Researcher: A phenylalanine sits amid the helices at this site on the target, a nucleoside deaminase from Alphaproteobacteria. The target's sequence is MTDADFIDGAVAQAMRGAEEGGVPVGATLRHGDRLVSEGRNRRQQEGTIILHGETDCLRQAGLYGAWSETEMCTTLSPCMMCAGTLVQFRVPRLVILDDVNFGGNEQFLRERGVEVEVRRHDRMISFFSEWKAAHPEIWNGDIGV

The starting minibinder is MKKKTPEERKAIVNRALEKVKKAAVKNKKEFEEKGDKVTKVDLMIAAVALRLPLRNALKELEQ

In silico complex, binder last:
Amino acid sequence: MTDADFIDGAVAQAMRGAEEGGVPVGATLRHGDRLVSEGRNRRQQEGTIILHGETDCLRQAGLYGAWSETEMCTTLSPCMMCAGTLVQFRVPRLVILDDVNFGGNEQFLRERGVEVEVRRHDRMISFFSEWKAAHPEIWNGDIGV
Amino acid sequence: MKKKTPEERKAIVNRALEKVKKAAVKNKKEFEEKGDKVTKVDLMIAAVALRLPLRNALKELEQ
Repeated sequence: MTDADFIDGAVAQAMRGAEEGGVPVGATLRHGDRLVSEGRNRRQQEGTIILHGETDCLRQAGLYGAWSETEMCTTLSPCMMCAGTLVQFRVPRLVILDDVNFGGNEQFLRERGVEVEVRRHDRMISFFSEWKAAHPEIWNGDIGV
Repeated sequence: MKKKTPEERKAIVNRALEKVKKAAVKNKKEFEEKGDKVTKVDLMIAAVALRLPLRNALKELEQ
């Protein structure tokens, strides 16, 4: 599996979420060269506060079990809930495409043994910035404000 | 179902069209900068940026 499948898969999930009326955050999980799962924020789609892109992605992987051998890509820096989930199950590596529109848990993750790499995706950052400005009520709800 | 006034409907459409115009300008600039490096995902993002304002306007008009 190429970085294109890993990175672009997360972006594609974010775009699908946006078209569904949801928060445009997506994630992918890989194990070596294999794409294990992908997911997207489903707050609006399913009426829930616990399915962000990261947690939905892990949900789609089911009881995969080999978490310590995986790597996640997320289109937006993770919230406290998602960061905690990665630590709990010992997902050792996280790629973040957007630490501009949201952030603050990168140090928490690093202190807990998660390798965090920021690969800013300018197109995704720009899209999310405009989406956030246009949907403040949905966004504020998703971050607990 | 409460009907929106003609003025309200016009405002909704006009806001959506302005967002589409801005998205189109941004898409063109980014494709010109990337040239032959434009990917399938780049096209997907560009398409969603154009469609989302219209989809949101349609939902607003149905309220």

How do they meet?

Modeller: That residue, Phe127, forms a nonpolar patch with Val11, Ala12 and Met15. The binder's second helix covers it, while its first runs past the target's Arg123 and Glu130. All structures and binding effects here are computed estimates, not measurements.

Researcher: The opening round changes the binder's glutamate 30 to alanine, methionine 44 to glutamate and arginine 55 to phenylalanine. Glu30 pairs with the target's Arg123, Met44 rests on Ala12 and Met15, and Arg55 hydrogen-bonds to the Glu19 and Glu20 backbone. Is the variant worse?

Modeller: Yes, predicted binding is worse. Ala30 loses the salt bridge, Glu44 only grazes Ala12, and Phe55 gives up the hydrogen bonds. Any of these could contribute, and the starting design remains the current lead.

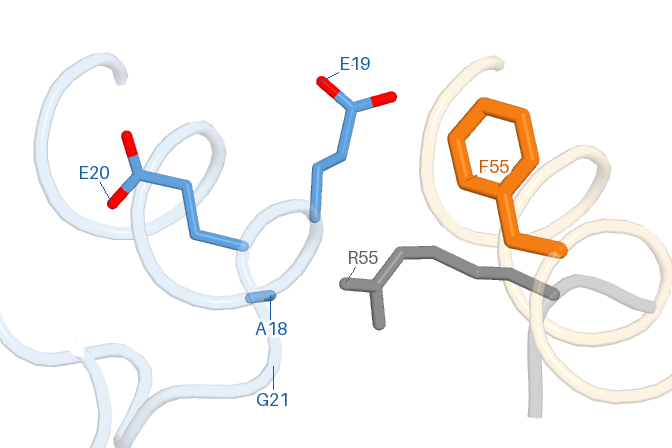
Arginine 55 to phenylalanine near Glu19 and Glu20, with the old side chain gray, the new one orange and target residues blue. These views use one predicted model apiece and draw its polar contacts as dashes; the text counts only contacts that most of the models share.

Researcher: Valine 41 to isoleucine, where the second helix touches the target's Asp8 and Val11: good idea or bad?

Modeller: Good, as predicted affinity rises, so it is kept. Ile41 also reaches Ala12, its extra carbon probably covering more nonpolar surface.

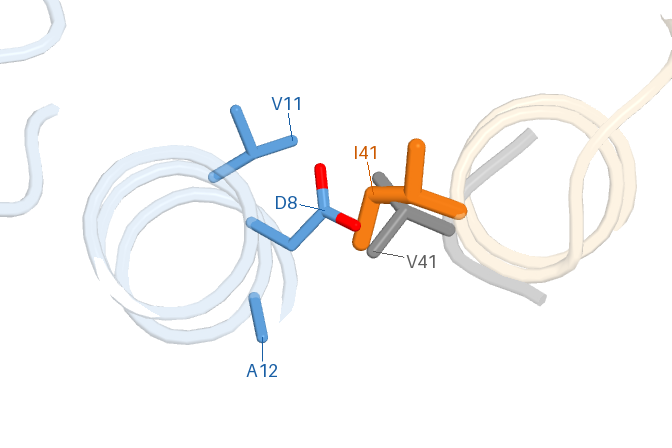
Valine 41 to isoleucine beside Asp8, Val11 and Ala12.

Researcher: Take lysine 19 to arginine, arginine 55 to leucine and asparagine 56 to aspartate. The binder's Lys19 has no steady partner, while Arg55 hydrogen-bonds to the target's Glu19 backbone and Asn56 to His135. How does that compare?

Modeller: It is predicted to bind better, and all three stay. Arg19 brushes Ala134 and His135, Leu55 lies against Glu19, and Asp56 both hydrogen-bonds to His135 and packs against it. Closer packing may help, though no single mutation can be credited.

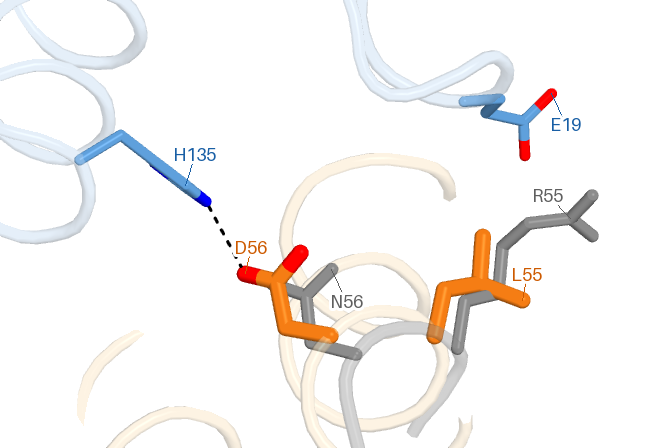
Arginine 55 to leucine and asparagine 56 to aspartate, with Glu19 and His135.

Researcher: Ile41 touches Asp8, Val11 and Ala12. Is isoleucine 41 to lysine worse than the current lead?

Modeller: Yes, far worse in the prediction, so Ile41 stays. Lysine touches only Asp8. Even with that acid nearby, nonpolar contact with Val11 and Ala12 seems to matter more.

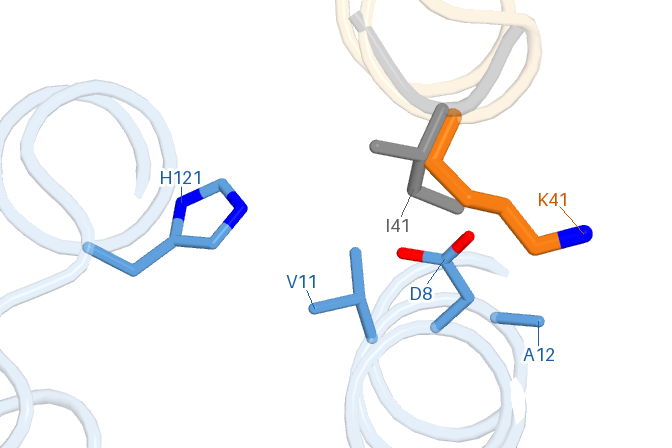
Isoleucine 41 to lysine near Asp8, Val11 and Ala12.

Researcher: What about glutamate 30 to lysine, leucine 52 to glutamate and lysine 59 to arginine? The old residues lie against Arg123, rest on Ala18 and skim Gly21, respectively.

Modeller: A bad idea: predicted binding drops sharply, and the set is discarded. The binder has no reliable placement, so its contacts are unknown. Lys30 might repel Arg123, and Glu52 would put charge against nonpolar Ala18.

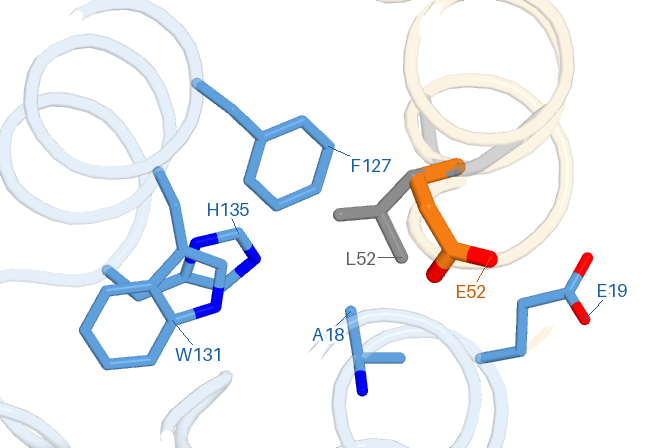
Leucine 52 to glutamate, overlaid on the earlier pose near Ala18, Phe127 and Trp131.

Researcher: Asn27 hydrogen-bonds to Arg123, Glu30 leans on it, and Ala49 touches Phe127. How does the binder fare after asparagine 27 to histidine, glutamate 30 to asparagine and alanine 49 to tyrosine?

Modeller: It is predicted to bind much worse, so none is kept. His27 and Asn30 hardly reach Arg123, which now pairs with the binder's Asp42 but sits near its like-charged Lys34. Tyr49 contacts Phe127 and Glu130 and hydrogen-bonds to the Phe127 backbone, yet Ile45 loses Phe127. The bulky ring may push the helix away.

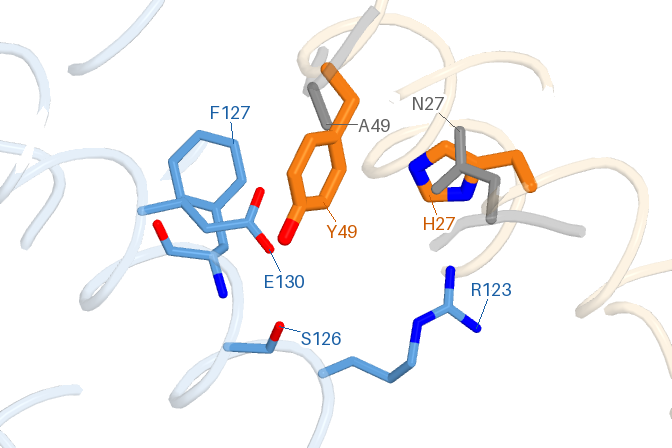
Alanine 49 to tyrosine and asparagine 27 to histidine, with Arg123, Phe127 and Glu130.

Researcher: Lys22, on the first helix, forms a salt bridge with the target's Glu130. Is lysine 22 to arginine worse?

Modeller: No, predicted binding is equivalent, and the current lead stands. Arginine makes the same bridge, so either positive group apparently serves in this setting.

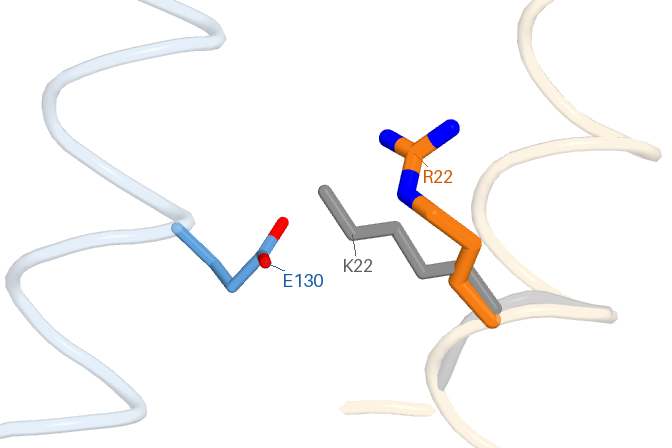
Lysine 22 to arginine beside Glu130.

Researcher: Isoleucine 45 to aspartate, where the binder meets Val11, Met15, Arg123 and Phe127: good or bad?

Modeller: Bad, with a steep fall in predicted binding, so it is rejected. No dependable pose emerges. Burying a charge here probably costs more than pairing with Arg123 could repay.

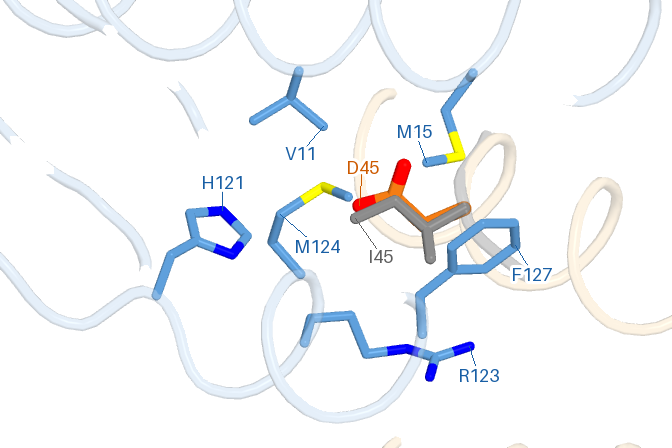
Isoleucine 45 to aspartate, overlaid on the earlier pose among Val11, Met15, Arg123 and Phe127.

Researcher: Consider asparagine 27 to tyrosine, isoleucine 45 to glutamate and arginine 51 to alanine. Asn27 bonds to Arg123, Ile45 covers the nonpolar patch, and Arg51 pairs with Glu19. How does this compare?

Modeller: Modelled binding is far worse, and the current lead stays. The placement is again uncertain. An acid at 45 may suffice to explain it, as aspartate suggests, but two polar partners are removed too.

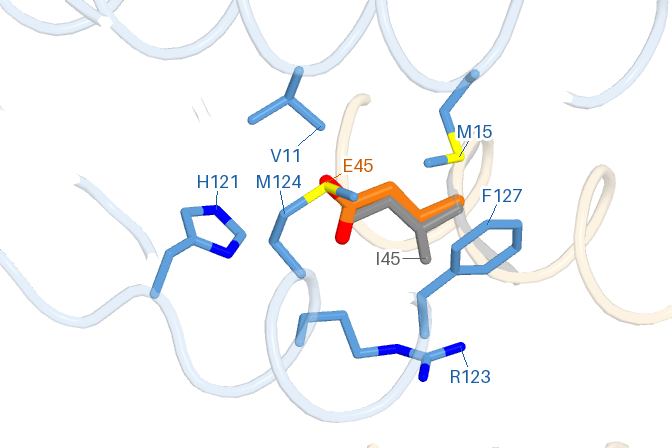
Isoleucine 45 to glutamate, overlaid on the earlier pose among Val11, Met15, Arg123 and Phe127.

Researcher: Neither Lys29 on the first helix nor Leu43 on the second steadily touches the target. Is lysine 29 to glutamate with leucine 43 to lysine worse?

Modeller: No, it is predicted to be better, and both carry forward. Neither new residue has a steady target partner, so contacts don't explain the gain.

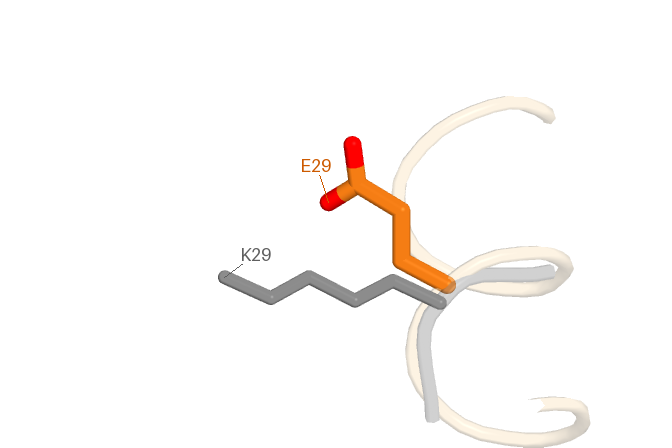
Lysine 29 to glutamate, with no target residue close enough to draw.

Researcher: Is lysine 22 to arginine with leucine 50 to valine a good idea? Lys22 pairs with Glu130, and Leu50 has no lasting target contact.

Modeller: Neither good nor bad, as predicted binding holds steady, and neither is adopted. Arg22 retains the bridge and Val50 makes no steady contact, so the target probably sees little difference.

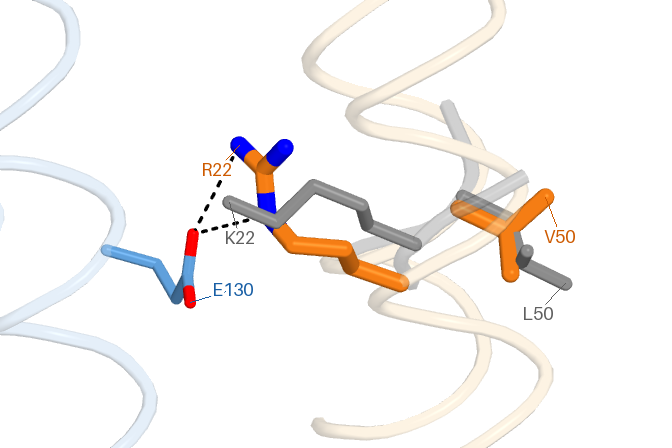
Lysine 22 to arginine and leucine 50 to valine, with Glu130.

Researcher: This round combines lysine 22 to arginine, alanine 23 to glycine and lysine 26 to leucine. Both lysines pair with Glu130, while Ala23 has no steady partner. How does it compare?

Modeller: It is expected to bind better and becomes the current lead. Arg22 keeps the bridge, and both it and Leu26 pack against Glu130. Gly23 grazes Arg123, while Asp56 stops packing on His135. Arginine alone made no difference earlier, so the changed neighbours probably matter.

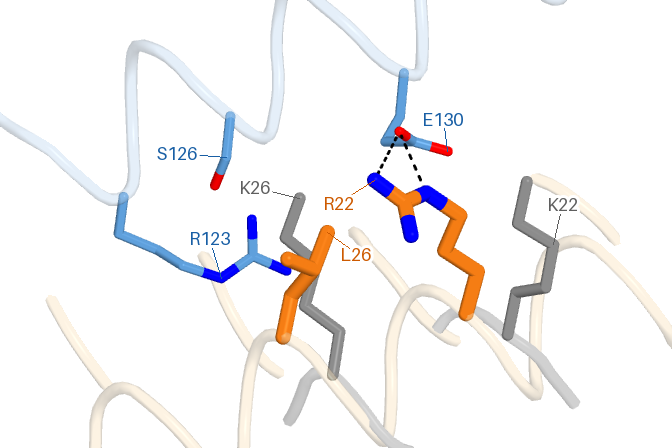
Lysine 26 to leucine and lysine 22 to arginine, with Arg123, Ser126 and Glu130.

Researcher: Arg22 pairs with Glu130, Arg51 pairs with Glu19, and Met44 covers Ala12 and Met15. Is the binder worse with arginine 22 to tyrosine, methionine 44 to tyrosine and arginine 51 to histidine?

Modeller: Yes, predicted binding weakens, so these are dropped. Tyr22 still touches Glu130, and Tyr44 and His51 hydrogen-bond to Glu19, but both salt bridges vanish. Leu26 shifts to Arg123, and Leu55 leaves Glu19. Neutral hydrogen bonds may be poor substitutes for charge pairs here.

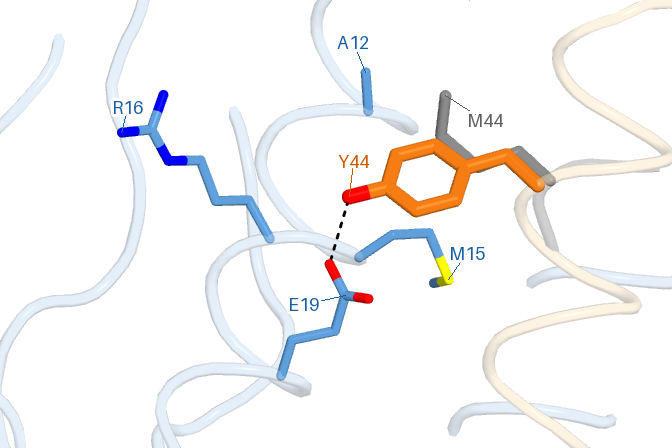
Methionine 44 to tyrosine near Ala12, Met15 and Glu19.

Researcher: Aspartate 56 to glutamine, at the hydrogen bond to the target's His135: good or bad?

Modeller: Bad, since computed affinity falls, and Asp56 stays. Gln56 only brushes His135. Asparagine and aspartate both make the bond, so glutamine is probably too long.

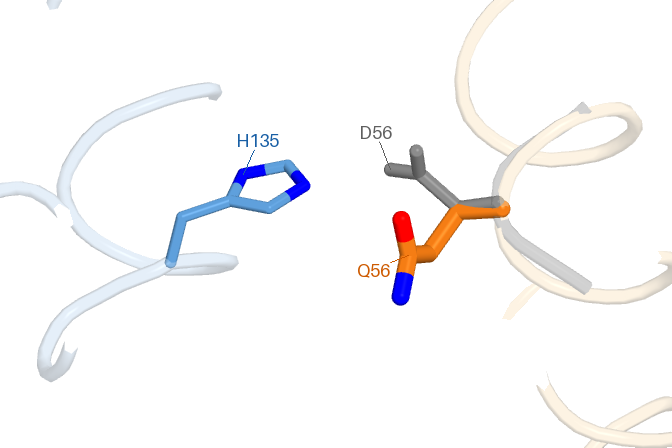
Aspartate 56 to glutamine beside His135.

Researcher: Arg22 packs against Glu130 and pairs with its charge. How does the binder compare after arginine 22 to lysine?

Modeller: It is predicted to bind worse, so arginine remains. Lysine makes the same contacts, which leaves the drop unexplained. Arginine's advantage may depend on Gly23 and Leu26, since the two were equivalent before those arrived.

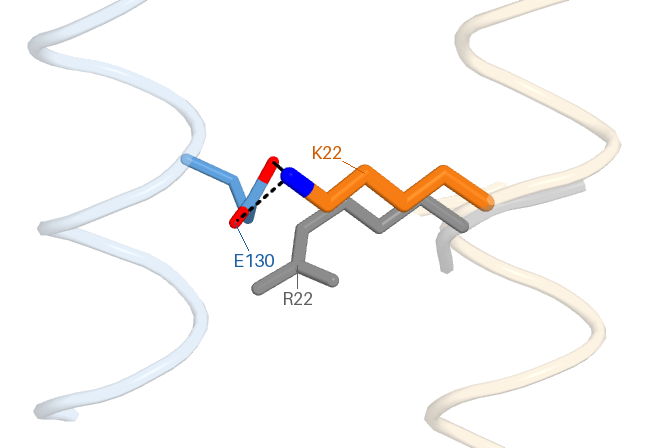
Arginine 22 to lysine beside Glu130.

Researcher: The binder's Arg19 now rests on Ala134, and Val48 on the target's Met15, Glu19 and Phe127. Is arginine 19 to histidine with valine 48 to isoleucine worse?

Modeller: Yes, much worse by prediction, and neither is kept. Both retain their partners, though Leu55 loses Glu19. The contacts hardly account for so large a drop; crowding at 48 or lost charge at 19 could contribute.

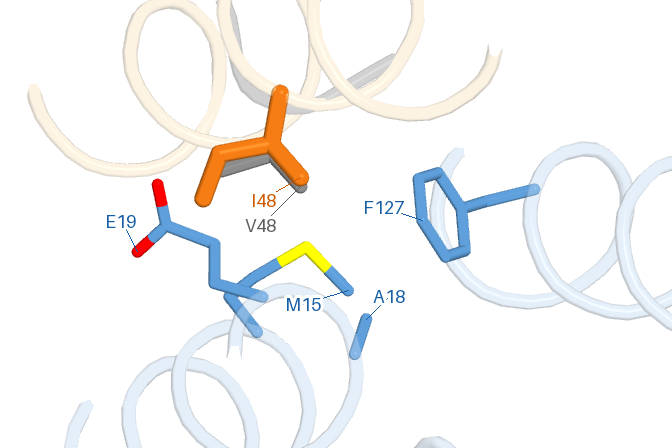
Valine 48 to isoleucine among Met15, Ala18, Glu19 and Phe127.

Researcher: Which design is best overall?

Modeller: The one from the round introducing Arg22, Gly23 and Leu26, which also carries Arg19, Glu29, Ile41, Lys43, Leu55 and Asp56. It is predicted to bind far better than the start, with a confidently modelled interface. Its sequence is MKKKTPEERKAIVNRALERVKRGAVLNKEEFEEKGDKVTKIDKMIAAVALRLPLLDALKELEQ

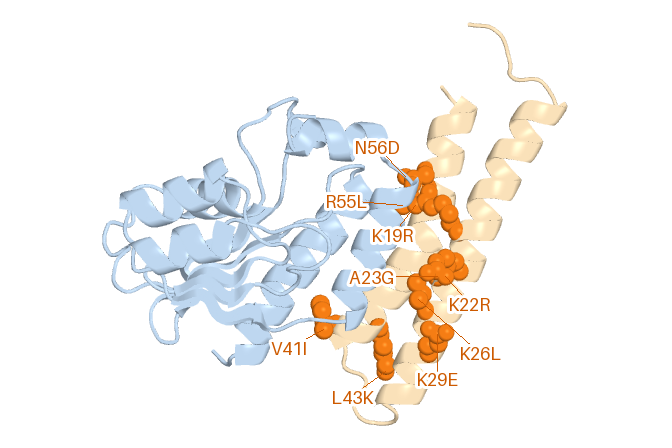
The final complex, with the target pale blue, the binder pale orange and side chains differing from the start as orange spheres.

Researcher: What does this target want from a binder?

Modeller: The predictions favor a nonpolar face of Ile41, Met44, Ile45, Val48, Ala49 and Leu52 over the target's Val11, Ala12, Met15, Ala18 and Phe127. Around it, they favor Arg22 with Leu26 at Glu130, Arg51 and Leu55 at Glu19, Asn27 and Glu30 at Arg123, and a short hydrogen-bonding side chain at 56 for His135. They disfavor lysine at 41, an acid at 45 and glutamine at 56. Acids at 44 or 52 and extra bulk at 48 or 49 also look risky, though those appear only alongside other mutations.